Substitutions in a minibinder against a bacterial CDGSH iron-binding domain

The target is a bacterial iron-binding zinc finger CDGSH type domain-containing protein.

Target sequence: MADVTIRMRPNGPFLVEGPFKLLDSQGREYKLDPAKPAYALCRCGHSAKRPFCDGAHKGCDFVSDEQVPVLE

Starting minibinder: GSSRPPEIYIFDGKSEKELNRLMRRHSHILRALRPKPQFMRAGNTYLVKFANIIVIFYSERMARRFYRMARRAAAQ

A model of the two together, with the target as the first chain:
């Protein structure tokens, strides 16, 4: 993927930087703010604003410290 | 040539019907390009990646089912 990075914050969201399209399961595109350099996407599963992070990972004791994604 | 920008799809549903619909959206790319789909676990989310597509799931069962379908389609 050229010019897009996806990082995992310790015990927190994906941080997605760069030009990307975000779509729902029906292929409808989310409206992203072009002024934002990055988006935080939920990794804990508990955000009320999924897929966007709302801080729920702190309240649910989400733990995922410095892990590289498990590839199969 | 230049890479297409990544398209990140969010699957937050629980129905097999919805999953199959999402798979049908991408079967075309899978059959044409025959990428090797990758499965990745990241915290409480699961990702299936192929070509310029990433699908993010909040259910391991749905992600693994989608991954199997994607591998099958890419192998045909």
């Amino acid at each position: 993927m050229a010019d897009v990075t996806i990082r995992m914050r310790p015990n927190g969201p994906f941080l997605v930087e760069g030009p990307f399209k975000l779509l729902d399961s029906q292929g409808r595109e989310y409206k992203l703010d072009p002024a934002k350099p990055a988006y935080a996407l939920c990794r804990c599963g508990h955000s009320a604003k999924r897929p966007f992070c709302d801080g729920a990972h702190k309240g649910c004791d989400f733990v995922s410290d410095e892990q590289v994604p498990v590839l199969e | 040539g230049s890479s297409r920008p990544p398209e990140i799809y969010i699957f937050d549903g629980k129905s097999e019907k919805e999953l199959n619909r999402l798979m049908r959206r991408h079967s075309h790319i899978l059959r044409a390009l025959r990428p090797k789909p990758q499965f990745m676990r990241a915290g409480n989310t699961y990702l299936v990646k192929f070509a310029n597509i990433i699908v993010i799931f909040y259910s391991e069962r749905m992600a693994r089912r989608f991954y199997r379908m994607a591998r099958r389609a890419a192998a045909q």

Every structure and outcome here is a computed prediction, and none comes from measurement.

Q: How does R64E alter the way the binder recognises the target?

A: Predicted recognition is essentially unchanged. In the binder's second helix, R64 forms a salt bridge with target E72, whereas glutamate finds no lasting partner. Binder F39 also stops packing against target E72. This design seems able to spare both contacts. The parent, meaning the best design so far, remains the starting sequence.

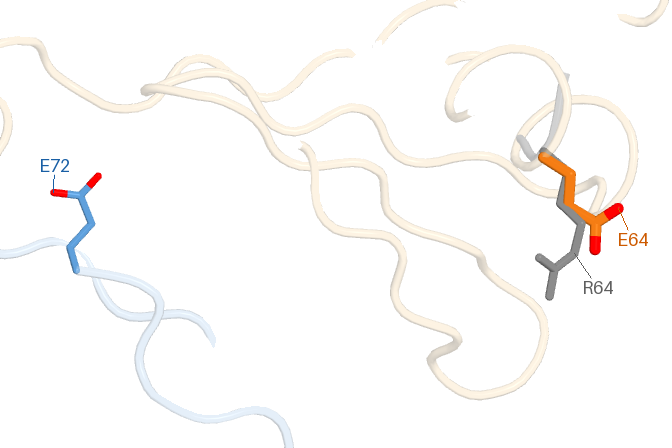
R64E beside target E72, with the old side chain in gray, the new one in orange and target residues in blue. The close-ups each come from a single predicted structure, whose polar contacts are dashed; only those that persist from model to model count as bonds in the text.

Q: Tighter or looser binding after Y9V?

A: Neither, really, in the prediction. Valine in the binder's first strand packs against target L23 just as tyrosine does, so the ring appears unnecessary. Elsewhere, gains and losses may offset each other: binder I8 reaches target L41 and binder R25 hydrogen-bonds to the backbone of target S25, while binder E18 loses its hydrogen bond to target S25 and binder F39 its packing on target E72. The parent keeps Y9.

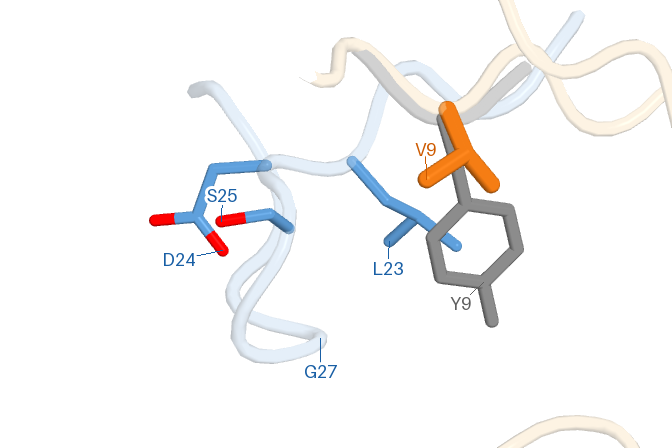
Y9V with target L23, D24, S25 and G27.

Q: Does R41K damage binding to the target?

A: It doesn't; modelled binding is stable. In the binder's second strand, R41 makes a backbone hydrogen bond with target V70. With lysine, that bond gives way to a salt bridge with target E66, apparently an even exchange. R41 stays.

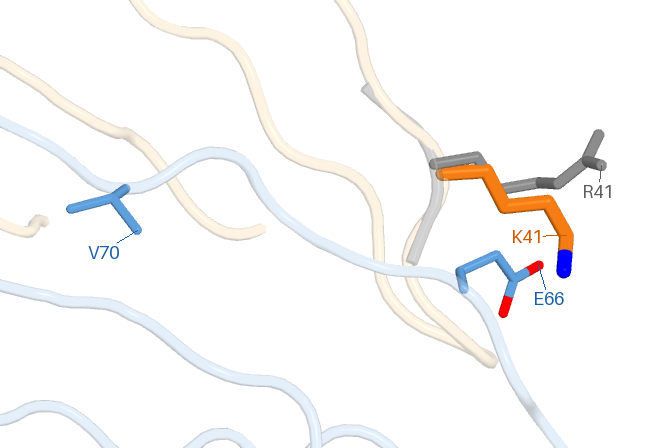
R41K with target E66 and V70.

Q: Is R25N likely to make the binder stickier toward the target?

A: No, predicted binding is about the same. From the binder's first helix, R25 only grazes target S25, Q26 and G27. The shorter asparagine holds no contact, and binder L22 comes away from target S25. This edge of the interface probably contributes little, and the substitution is set aside.

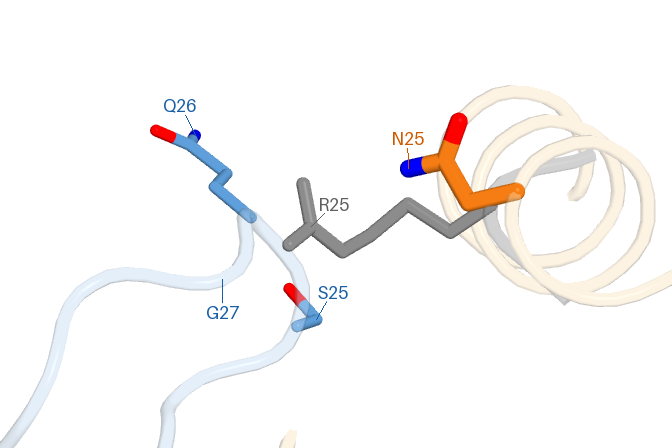
R25N near target S25, Q26 and G27.

Q: Does binding survive A42S intact?

A: Yes, and it is predicted to improve. Alanine in the binder's second strand packs against target F14. Serine keeps that contact, adds packing on target P69 and hydrogen-bonds to target R43 and E66, while binder D12 gains packing on target R50. A small hydroxyl plausibly suits a spot where nonpolar surface meets charged groups. A42S is carried into the new parent.

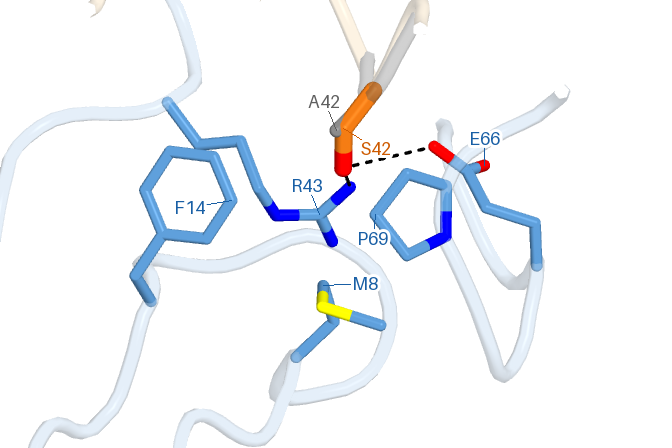
A42S among target M8, F14, R43, E66 and P69.

Q: How does F39H alter the way the binder recognises the target?

A: Predicted recognition improves. Histidine preserves the second strand's backbone hydrogen bond with target E72 but gives up phenylalanine's packing on that residue. Binder M40 now also packs against target V70, while binder S42 loses its hydrogen bond to target E66. A smaller, more polar ring may sit more comfortably by the target's acidic end, though these mixed changes do not settle the cause. F39H joins A42S in the parent.

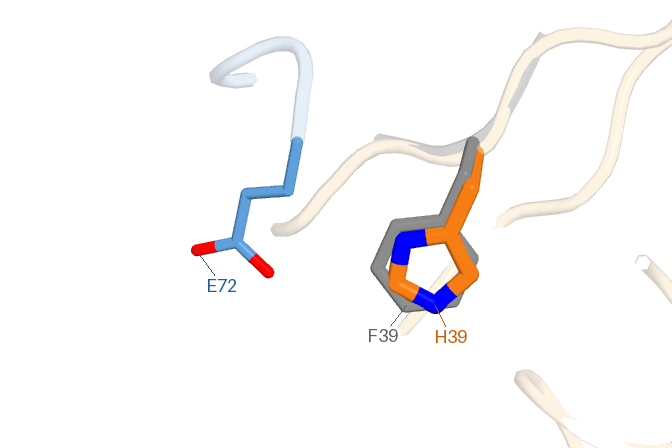
F39H beside target E72.

Q: Tighter or looser binding after Q38H?

A: Looser, by the prediction. Q38, in the binder's second strand, packs against target L71, whereas histidine only brushes target E72. Binder H39 loses its backbone bond with target E72, and binder M40 lets go of target V70 and L71. The stiffer ring seems to disturb the pairing with the target's terminal strand, so Q38 is retained.

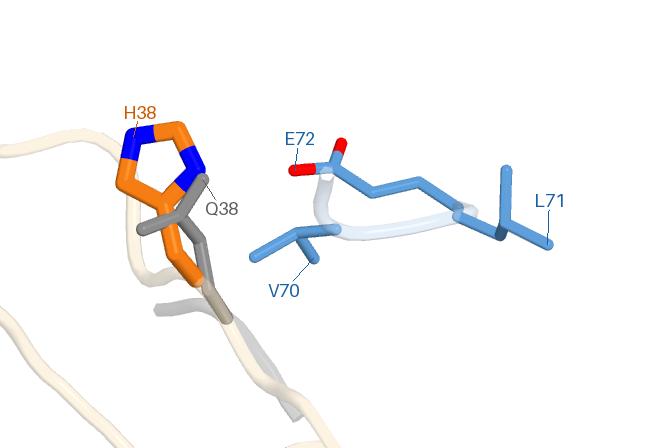
Q38H with target V70, L71 and E72.

Q: Does S42D damage binding to the target?

A: It does; predicted binding suffers badly. Aspartate still packs against target F14, touches target M8 in place of P69, and turns serine's hydrogen bond with target R43 into a salt bridge. But it also puts negative charge close to target E66. Along the strand, binder Q38, H39 and M40 lose contacts with target L71, E72 and V70, respectively. Repulsion probably outweighs the new bridge at a site that accepts neutral alanine and serine. The parent keeps S42.

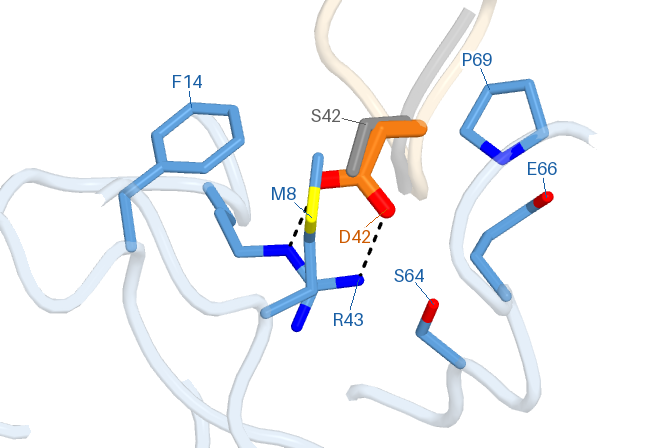
S42D among target M8, F14, R43, S64, E66 and P69.

Q: Is P6V likely to make the binder stickier toward the target?

A: No, it is expected to bind much as before. In the loop leading into the binder's first strand, both residues pack against target V4 and make a backbone hydrogen bond with target K21. Valine also reaches target F20, without evident benefit. Either compact, nonpolar residue seems to serve, and P6 stays.

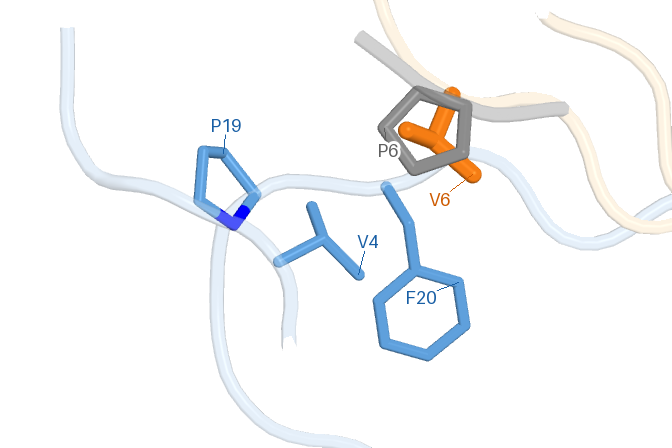
P6V with target V4, P19 and F20.

Q: Does binding survive S3A intact?

A: Yes, intact, as modelled. Position 3 lies in the binder's opening loop, where neither serine nor alanine keeps a contact with the target. Removing the hydroxyl therefore takes nothing obvious from the interface. The parent is unchanged.

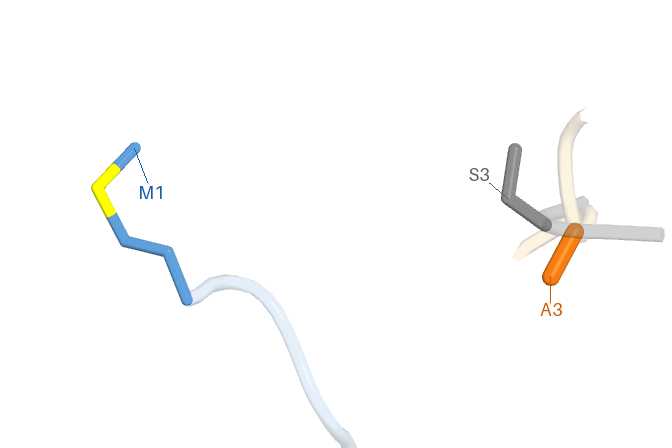
S3A near target M1.

Q: How does G43E alter the way the binder recognises the target?

A: Predicted recognition worsens sharply. In the loop after the binder's second strand, the backbone of G43 hydrogen-bonds to target E66. Glutamate loses that bond and only skims target F62. Binder Q38, H39 and M40 again lose contacts with the target's terminal strand. The turn may need glycine's flexibility and small size, and an acid near target E66 could add to the difficulty. G43 is kept.

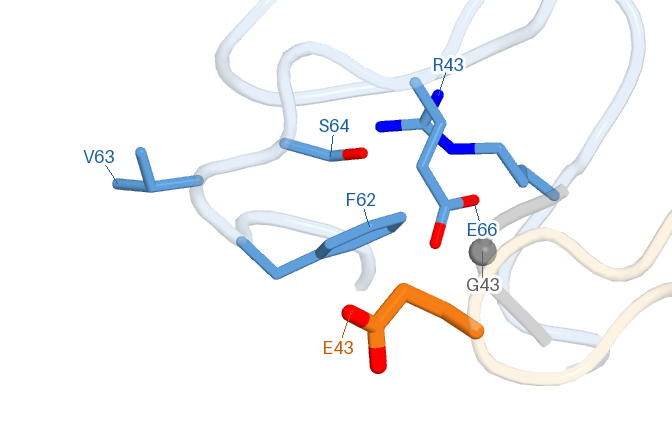
G43E with target R43, F62, V63, S64 and E66.

Q: Tighter or looser binding after P37V?

A: Neither, according to the model. This loop position comes just before the binder's second strand, and neither residue engages the target. Proline's rigidity appears dispensable here, but valine offers no advantage, so P37 remains.

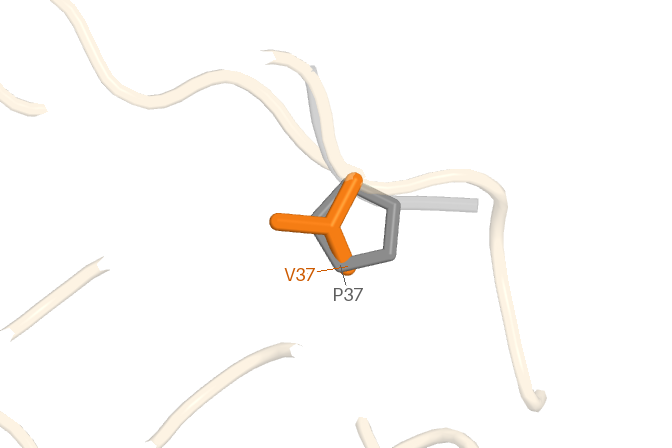
P37V, with no target residue close enough to be drawn.

Q: Does M40L damage binding to the target?

A: It does; computed binding suffers. From the binder's second strand, methionine lies against target P69, V70 and L71. Leucine keeps P69 and L71 but misses V70. Neighbouring binder R41 loses its backbone bond with target V70, along with its packing and salt bridge with target E72. Both side chains are hydrophobic, so shape is the likely difference: flexible, unbranched methionine may fit where branched leucine shifts the strands. The parent keeps M40.

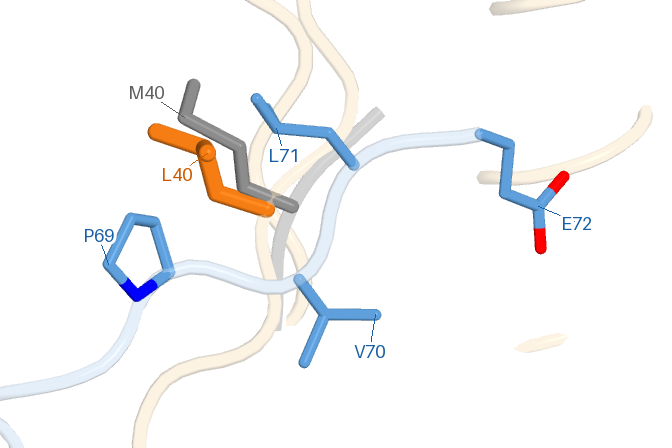
M40L with target P69, V70, L71 and E72.

Q: Is Y58N likely to make the binder stickier toward the target?

A: No, it is predicted to be far less sticky. From a binder loop, Y58 packs against target C42, G45 and R50 and hydrogen-bonds to the backbone of target C42. Asparagine retains none of this. Binder S42 gains a contact with target M8, but binder L22, H39 and M40 lose contacts with target S25, E72 and V70, respectively. The large ring appears to be an anchor that steadies the wider interface. Y58 stays.

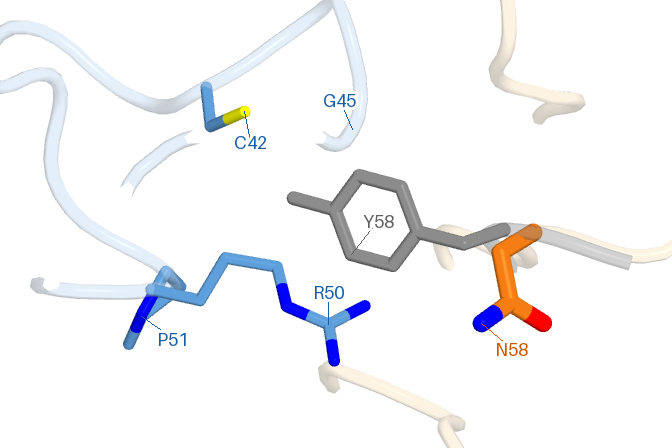
Y58N with target C42, G45, R50 and P51.

Q: Does binding survive S2P intact?

A: Yes, and the prediction improves. Neither serine nor proline, at the start of the binder's opening loop, has a lasting contact with the target. Proline might restrain this end of the chain, but the contacts do not explain the gain. S2P enters the parent alongside F39H and A42S.

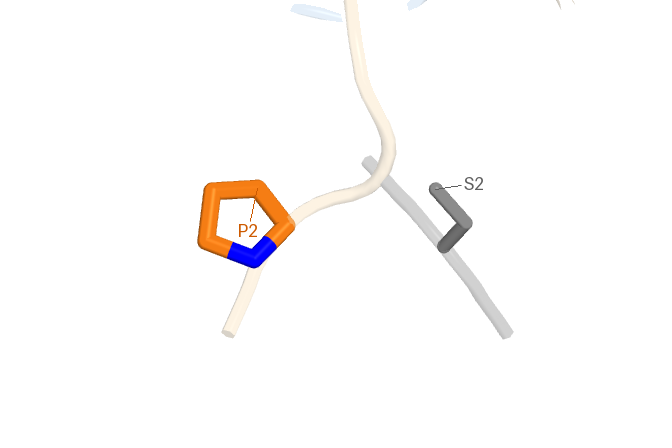
S2P, with the old binder superimposed on the new pose and no target residue near enough to be drawn.

Q: How does R64E alter the way this parent recognises the target?

A: Predicted recognition worsens. As before, glutamate removes the salt bridge from the binder's second helix to target E72 and supplies nothing in its place. The starting design tolerates that loss, so its cost seems to depend on the rest of the binder. The contacts do not reveal why this parent is more sensitive. R64 is retained.

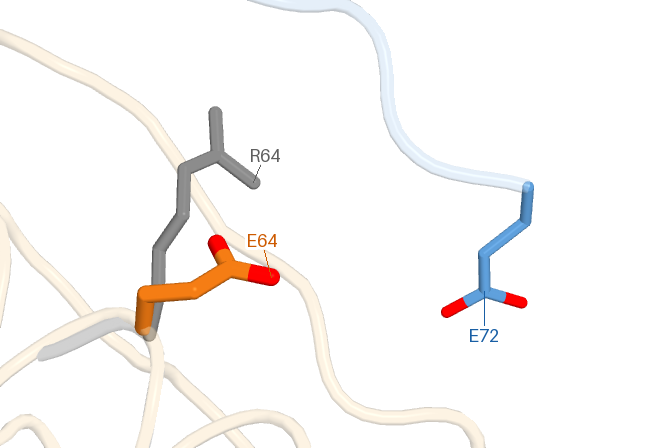
R64E beside target E72.

Q: Tighter or looser binding after Y58W?

A: Neither, really; predicted binding holds. Tryptophan lacks tyrosine's hydrogen bond to the backbone of target C42, but preserves the packing on target C42, G45 and R50 and extends it to P51. Binder I56 loses touch with target F14. Set beside the asparagine result, this suggests that a broad aromatic surface matters more than the hydrogen bond. The parent keeps Y58.

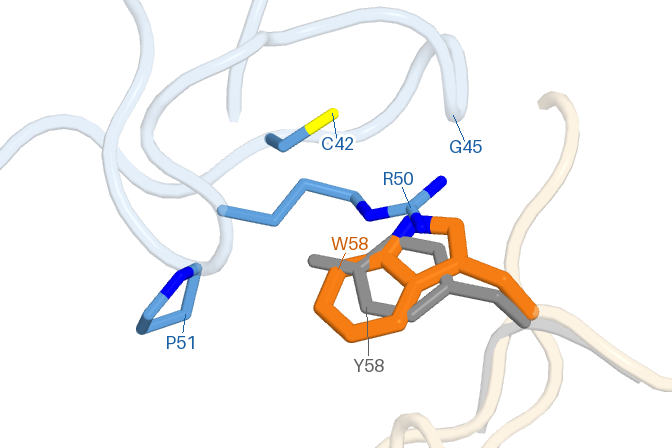
Y58W with target C42, G45, R50 and P51.

Q: Does I56V damage binding to the target?

A: It doesn't; binding is expected to be stable. I56, in the binder's fourth strand, packs against target F14, and the shorter valine falls out of reach. Binder L47 gains packing on target P69. Since binder S42, T45 and L47 also cover target F14, this contact is probably expendable. I56 stays.

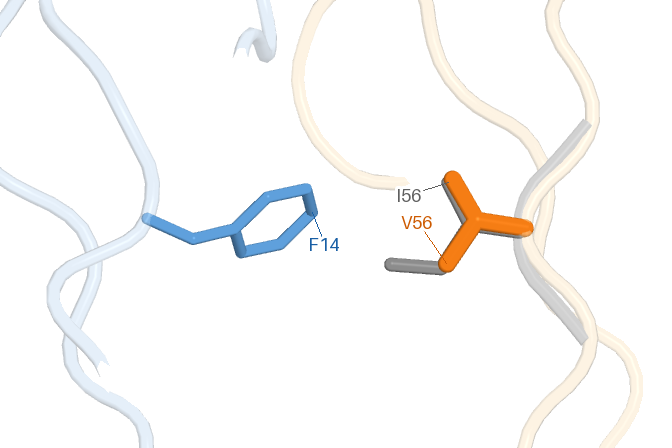
I56V beside target F14.

Q: Is I10Y likely to make the binder stickier toward the target?

A: No, the model makes it less sticky. I10, in the binder's first strand, packs against target L22 and P51. Tyrosine keeps the P51 contact and the backbone bonds with target L23 and S25, but loses target L22. Binder L22 also leaves target S25, although binder P6 picks up target F20. A compact aliphatic side chain seems to fit this hydrophobic spot better than a long ring with a polar tip. I10 is kept.

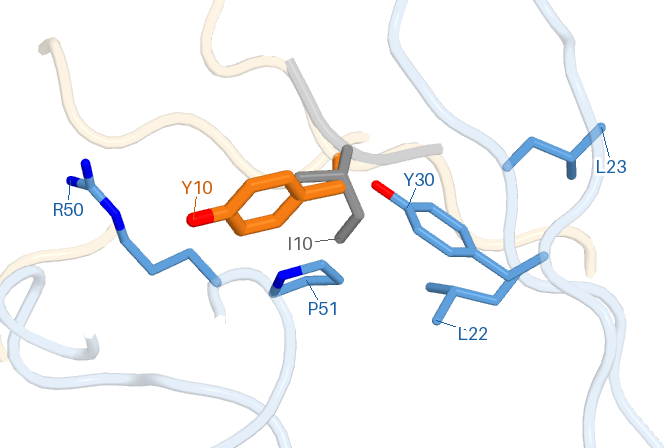
I10Y with target L22, L23, Y30, R50 and P51.

The best design overall carries S2P+F39H+A42S and is predicted, with a confidently modelled interface, to bind far better than the starting minibinder.

Final sequence: GPSRPPEIYIFDGKSEKELNRLMRRHSHILRALRPKPQHMRSGNTYLVKFANIIVIFYSERMARRFYRMARRAAAQ

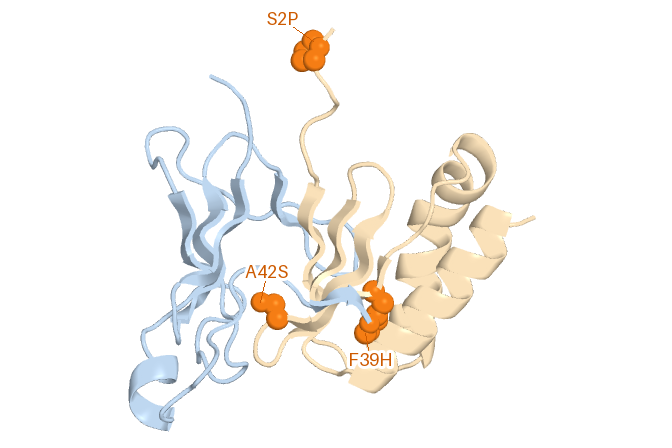
The whole final complex, with the target in pale blue, the binder in pale orange and side chains that differ from the start as orange spheres.

What does this target want from a binder? The predictions favor backbone pairing along two of its strands, supported by well-fitted side chains. The binder's first strand and the loop before it pair with target K21, L23 and S25. Here isoleucine is preferred to tyrosine at binder position 10, while positions 6 and 9 accept valine.

The binder's second strand pairs with target V70 and E72, and contacts along this stretch are lost in most of the trials predicted to weaken binding. It does best with glutamine at 38, histidine at 39, methionine at 40 and a small, neutral serine at 42, followed by glycine at 43. Position 41 takes either arginine or lysine in the starting design. Binder position 58 calls for a large aromatic, tyrosine or tryptophan, against target C42, G45 and R50. Arginine at 64 is worth keeping opposite target E72, and proline at 2 is favored for reasons that remain unclear.

The predictions argue most strongly against acidic residues at binder positions 42 and 43, near target E66, and against exchanging the ring at 58 for a small polar group. They also discourage histidine at 38, leucine at 40 and, in the improved binder, glutamate at 64.